User: The target is a bacterial CRM domain-containing protein: MDLTGKQRRHLRALGHHLDPVVQLGKAGLTDGVVAAVDAALERHELVKVRLGTECPDELDDVADTLSERLRAAVAQTLGRTILLYRRHPKEPKIKLPAGS

The starting nanobody, numbered sequentially along its chain: EVQLQASGGGFVQPGGSLRLSCAASGYTSTFAFMGWFRQAPGKEREFVSAIRWRGSGRTYYADSVKGRFTISRDNSKNTVYLQMNSLRAEDTATYYCAPVFRLSGSMVPSGYDYWGQGTQVTVSS

The predicted pose of the binder on its target:
Amino acid sequence: MDLTGKQRRHLRALGHHLDPVVQLGKAGLTDGVVAAVDAALERHELVKVRLGTECPDELDDVADTLSERLRAAVAQTLGRTILLYRRHPKEPKIKLPAGS
Amino acid sequence: EVQLQASGGGFVQPGGSLRLSCAASGYTSTFAFMGWFRQAPGKEREFVSAIRWRGSGRTYYADSVKGRFTISRDNSKNTVYLQMNSLRAEDTATYYCAPVFRLSGSMVPSGYDYWGQGTQVTVSS
Repeated sequence: MDLTGKQRRHLRALGHHLDPVVQLGKAGLTDGVVAAVDAALERHELVKVRLGTECPDELDDVADTLSERLRAAVAQTLGRTILLYRRHPKEPKIKLPAGS
Repeated sequence: EVQLQASGGGFVQPGGSLRLSCAASGYTSTFAFMGWFRQAPGKEREFVSAIRWRGSGRTYYADSVKGRFTISRDNSKNTVYLQMNSLRAEDTATYYCAPVFRLSGSMVPSGYDYWGQGTQVTVSS
């Protein structure tokens, strides 16, 4: 799922004030975390995930895995957070700017 | 439709070397890692090595192969390589390539639909 630069900037602005819906701890990225992020994406389309300081996984590995597993776009990685977007196929809530 | 074709196996004496190749065709831009697994008769398929498909080229190895095997990639050819040195009898297995992600501290295959027939490596005197 690819986003234009304009779309990424829009999502980052919307996501700036979001609290993380999930935080990864010592166990890292688990099936439970993947399921929680999936449910959050289905409900909200734009979600923030945080890797806690004890998380052994690398940020870019987690972002790429979540993107692949959940068919979600990574709108931003910043510090130890990942902003993920997935458009709901039937009831989209977030309007993205037209691409160019 | 993604297809993966592993090749380069053969018969080799202990201490010998082989280089495996895994050529990918189709749309691979969403893969996090590409990796190698192996399965000996009567045993479960086990992780061997993985490399990030894009970006940093970060690699992971099973403890049993560290220092002997080297994974690399050539994205212009959509191909991953496994250089296997100092081969031992316990390395005898069918080797498979697959897209991989990291979950719960382990490297796991993204799905079973990518397993081809693999390539046989036999290490025997």

Advisor: Every structure and binding outcome here is a computed prediction, with no measured affinity behind it.

User: Does G57A make the binder less effective at binding the target?

Advisor: No, it is predicted to be far more effective. The starting design has no reliable placement on the target, while this candidate settles into one. Ala57, in the binder's CDR2, makes no lasting contact itself, so the effect may be indirect: alanine allows fewer backbone shapes than glycine and could steady the loop. This becomes the incumbent.

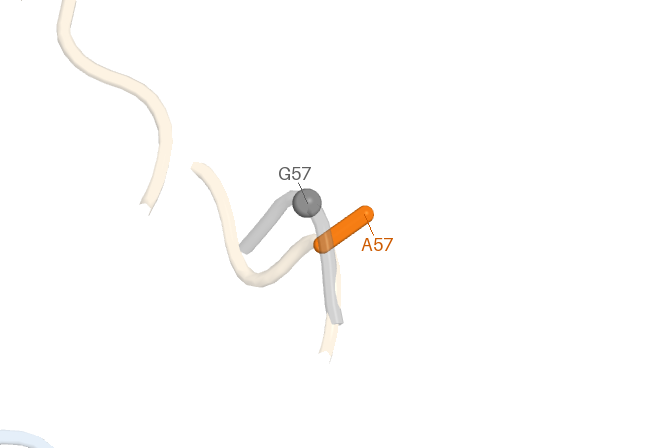
G57A, with no target residue near enough to draw; close-ups show the old side chain gray, the new one orange and target residues blue. Throughout, dashed lines are the polar contacts of just the one model drawn; the text counts only contacts that most of the models share.

User: Would L103I help or hurt the interaction?

Advisor: Hurt, the prediction says. In CDR3, Leu103 rests against the target's Leu29 and Thr30, and isoleucine adds Asp31. However, the binder's Arg52 loses its hydrogen bond to the target's Asp60 backbone, and its Arg54 loses a salt bridge to Asp64. Those losses may outweigh the extra packing. Leucine stays.

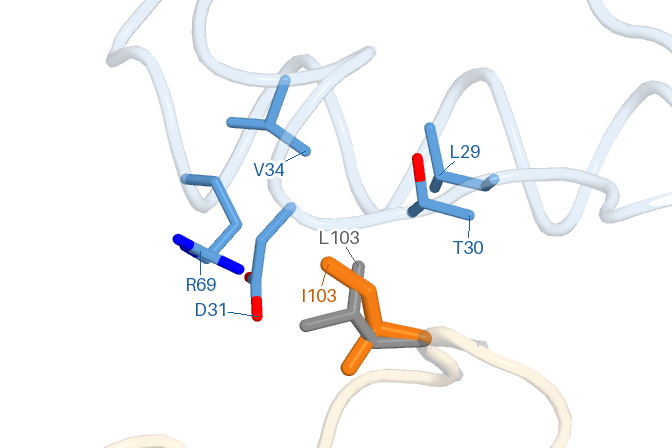
L103I beside the target's Leu29, Thr30 and Asp31.

User: I'm thinking about T30S/S110E. Worth it?

Advisor: Probably not; binding is predicted to fall sharply. The binder's CDR1 position 30 only grazes the target's Glu68 with either residue. In CDR3, Ser110 hydrogen-bonds to Glu68, whereas Glu110 puts one negative charge beside another. The binder's Arg52 and Ser56 also lose hydrogen bonds to the target's Asp60. Repulsion is a plausible cause, though neither change is tested alone. Both are dropped.

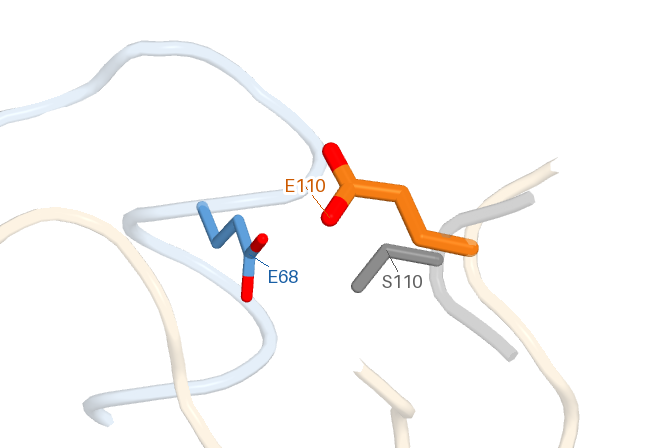
S110E next to the target's Glu68.

User: Can the R52N candidate out-bind the incumbent?

Advisor: No, it is predicted to fall far short. The binder's Arg52, in CDR2, forms salt bridges with the target's helical Asp60, Asp61 and Asp64, and also packs against Asp60 and hydrogen-bonds to its backbone. Short, neutral asparagine presumably cannot span that acidic cluster, and the candidate has no dependable binding position.

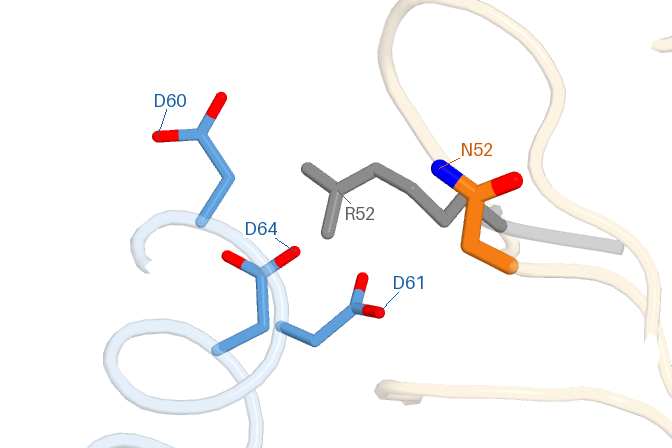
R52N with the target's Asp60, Asp61 and Asp64.

User: Tell me plainly whether R52K/L103I helps or harms binding.

Advisor: It harms predicted binding badly, leaving no trustworthy placement. Lysine keeps the charge but lacks arginine's broad guanidinium group, which may be needed to engage the target's aspartates together. Since L103I is already unfavorable on this incumbent, lysine's share of the loss is uncertain. Neither is kept.

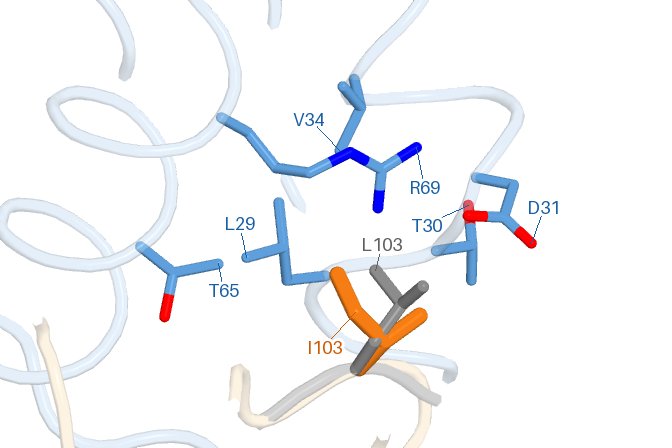
L103I near the target's Leu29, Thr30 and Asp31.

User: Does R52W leave the binder less effective?

Advisor: Yes, much less in the prediction, and its position on the target becomes uncertain. Tryptophan is large and can donate a hydrogen bond, but it cannot replace the salt bridges to the target's aspartates. Bulk alone seems insufficient, so Arg52 stays.

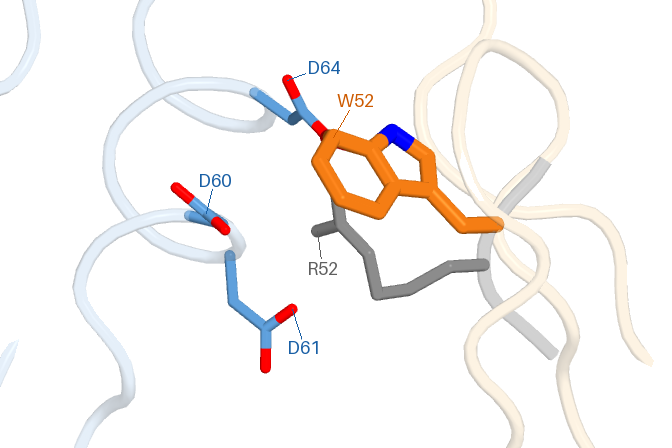
R52W with the target's Asp60, Asp61 and Asp64.

User: Would F101W/R102Y help or hurt?

Advisor: Hurt, as modelled. In CDR3, Phe101 lies against the target's Thr65 and Arg69; tryptophan packs against Glu68 and Arg69 and hydrogen-bonds to Glu68. Tyr102 trades arginine's salt bridge with the target's Asp57 for a hydrogen bond and packing against Asp57 and Asp61.

The binder's Ser104 and Tyr112 gain hydrogen bonds, but Ser56 and Ser110 lose theirs, and Arg58 stops packing against the target's Asp61. The lost charge may matter, but the two changes cannot be separated. The incumbent holds.

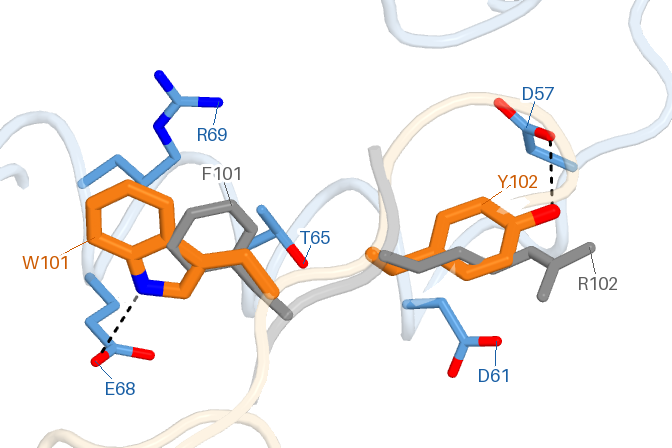
F101W/R102Y among the target's Asp57, Asp61, Thr65, Glu68 and Arg69.

User: How about A32V? Worth it?

Advisor: Probably, yes; a gain in binding is predicted. In CDR1, Ala32 touches the target's Asp64, and its backbone hydrogen-bonds to Glu68. Valine keeps only the Asp64 contact, while the binder's Phe101 gains packing against Glu68 and its Arg52 lets go of Asp60. The larger side chain may fit the helix more snugly, though these mixed contacts do not clearly explain the gain. Val32 joins Ala57 in the incumbent.

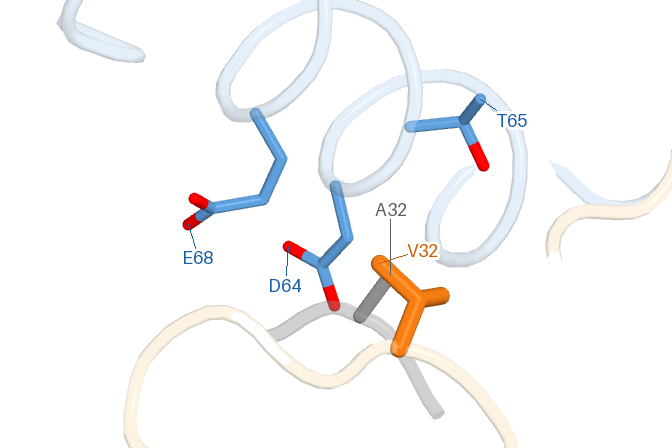
A32V facing the target's Asp64, Thr65 and Glu68.

User: Can F101H out-bind the incumbent?

Advisor: No, the prediction is roughly a tie. The binder's Phe101 packs against the target's Thr65, Glu68 and Arg69. Histidine still packs against Thr65 and Arg69 and hydrogen-bonds to Glu68 and Arg69, while the binder's Leu103 picks up the target's Thr30. Polar bonds perhaps just offset the smaller ring. Phenylalanine stays.

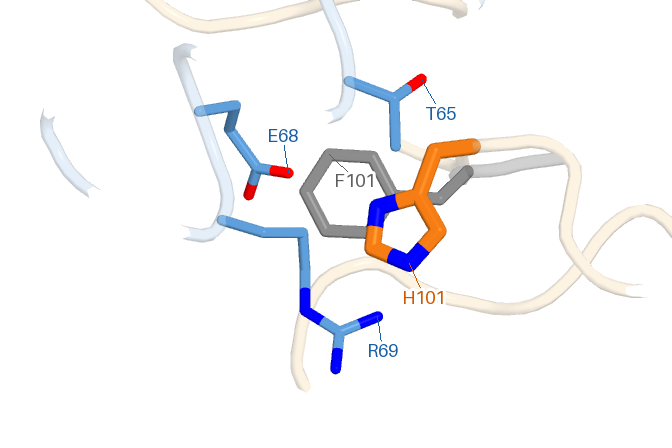
F101H beside the target's Thr65, Glu68 and Arg69.

User: Plainly, does R58K help or harm binding?

Advisor: It harms predicted binding. In CDR2, Arg58 packs against the target's Glu58 and Asp61 and forms salt bridges with Asp60 and Asp61. Lysine packs and pairs with Glu58 only. The charge survives, but arginine's forked tip appears better suited to the neighboring aspartates, and it is retained.

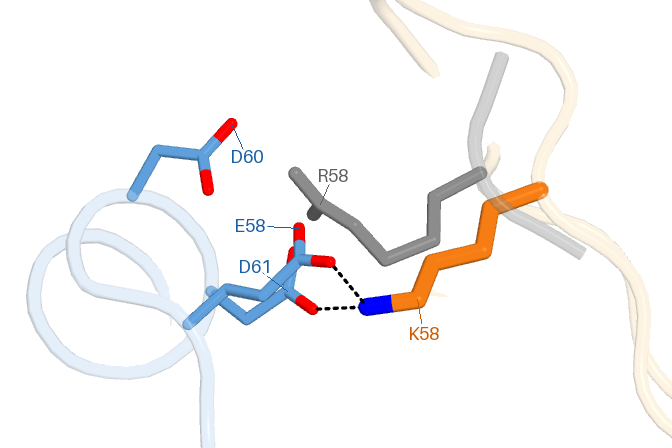
R58K with the target's Glu58, Asp60 and Asp61.

User: Does V32R/R102N make the binder less effective?

Advisor: Yes, far less by prediction, with no convincing bound arrangement. Arginine may be too large where the binder's Val32 meets the target's Asp64, despite the complementary charge, and Asn102 cannot form a salt bridge with Asp57. Either or both could be responsible, and both are discarded.

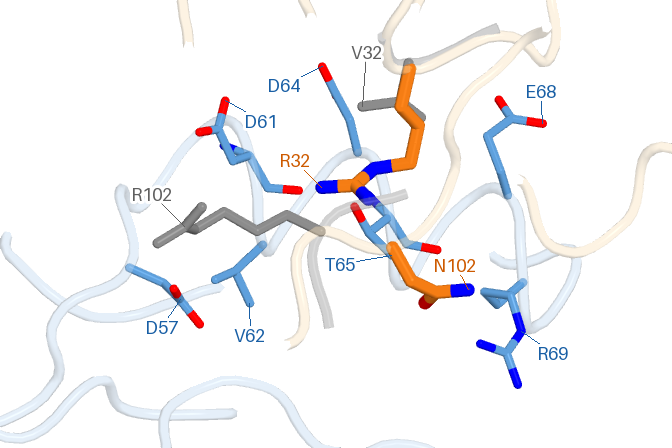
V32R/R102N laid onto the earlier design's pose, near the target's Asp57, Asp61, Asp64 and Glu68.

User: Would S104L help or hurt the interaction?

Advisor: Hurt, and the predicted loss is large. In CDR3, Ser104 forms a backbone-to-backbone hydrogen bond with the target's Leu29. Leucine keeps it and adds packing against the target's Thr30, and the binder's Arg52 regains its bond to the Asp60 backbone. The contacts do not explain the drop. Serine stays.

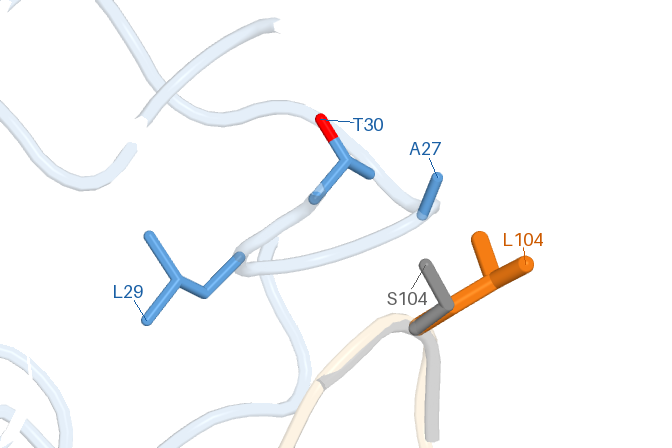
S104L near the target's Ala27, Leu29 and Thr30.

User: I'm considering R52Y. Worth it?

Advisor: Probably not; predicted binding falls steeply, and no reliable placement remains. In this incumbent, Arg52 forms salt bridges with the target's Asp61 and Asp64, which a neutral tyrosine hydroxyl cannot reproduce. As with the earlier replacements, the acidic patch seems to call for arginine itself, so it stays.

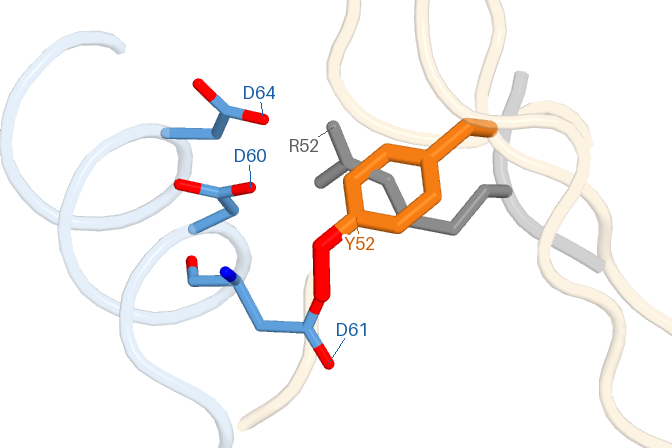
R52Y with the target's Asp60, Asp61 and Asp64.

User: Can R102T out-bind the incumbent?

Advisor: No, it falls well short in the prediction. Threonine replaces the salt bridge to the target's Asp57 with a hydrogen bond and touches Asp61. The binder's Leu103 shifts from the target's Leu29 to Thr30 and Asp31, and its Arg52 gains a salt bridge to Asp60. Losing the long, charged side chain probably costs more than these contacts return. Arg102 stays.

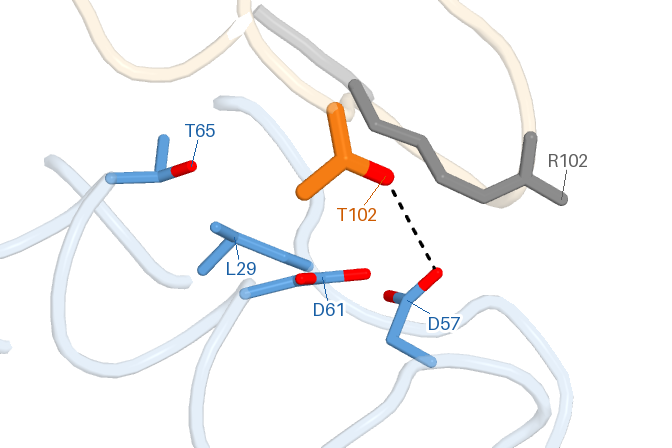
R102T near the target's Leu29, Asp57 and Asp61.

User: Tell me plainly whether R102K helps or harms.

Advisor: Neither, really; predicted binding is about the same. Lysine preserves the salt bridge with the target's Asp57. Together with the threonine result, this suggests that binder position 102 needs a long cationic side chain, and either kind serves. The incumbent keeps arginine.

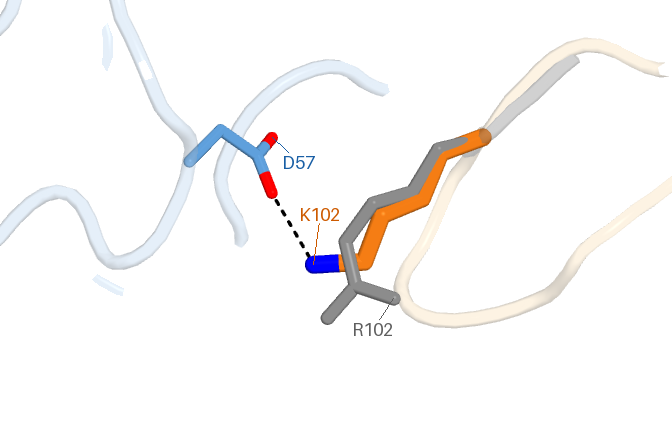
R102K beside the target's Asp57.

User: Does F31I/L103I render the binder less effective?

Advisor: No, it is predicted to be more effective. CDR1 position 31 has no persistent target contact with either residue. Ile103 extends leucine's packing against the target's Leu29 to Thr30. The binder's Arg52 regains its salt bridge and backbone hydrogen bond with Asp60, and Arg54 pairs with Asp64 again. L103I alone lowered predicted binding before Val32 arrived, so context appears to matter, and neither change can take sole credit. Both are kept.

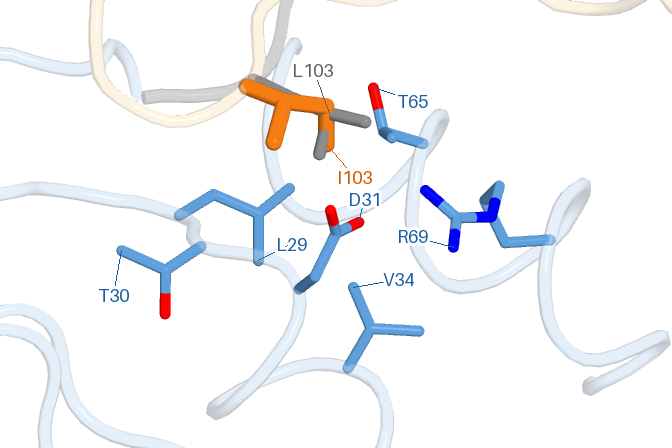
L103I against the target's Leu29, Thr30 and Asp31.

User: Which design is best overall, and what does this target want?

Advisor: The best carries F31I/A32V/G57A/L103I. It is predicted to bind far better than the start, with moderate confidence in the interface. Its sequence is: EVQLQASGGGFVQPGGSLRLSCAASGYTSTIVFMGWFRQAPGKEREFVSAIRWRGSARTYYADSVKGRFTISRDNSKNTVYLQMNSLRAEDTATYYCAPVFRISGSMVPSGYDYWGQGTQVTVSS

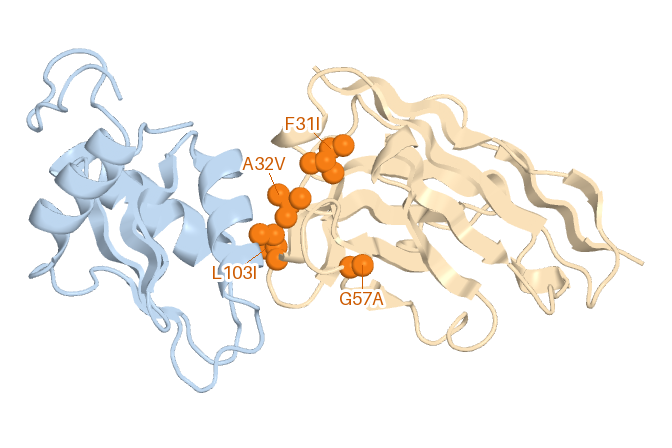
The final complex, target pale blue and binder pale orange, with changed side chains as orange spheres.

The predictions favor positive charge facing the target's acidic surface. That means arginine at binder position 52 for Asp60, Asp61 and Asp64, arginine at 58 for Asp60 and Asp61, and arginine or lysine at 102 for Asp57. The binder's Arg54 adds a salt bridge to Asp64.

Around these, they favor valine at binder position 32 against Asp64, and phenylalanine or histidine at 101 against Thr65, Glu68 and Arg69. The binder's Ile103, favored in combination with Ile31, and its Ser104 meet the target's Leu29 loop, while Ala57 appears to help indirectly.

They disfavor replacing the binder's Arg52 or Arg58, neutralizing position 102, putting leucine at 104 and, less certainly, placing an acid beside the target's Glu68.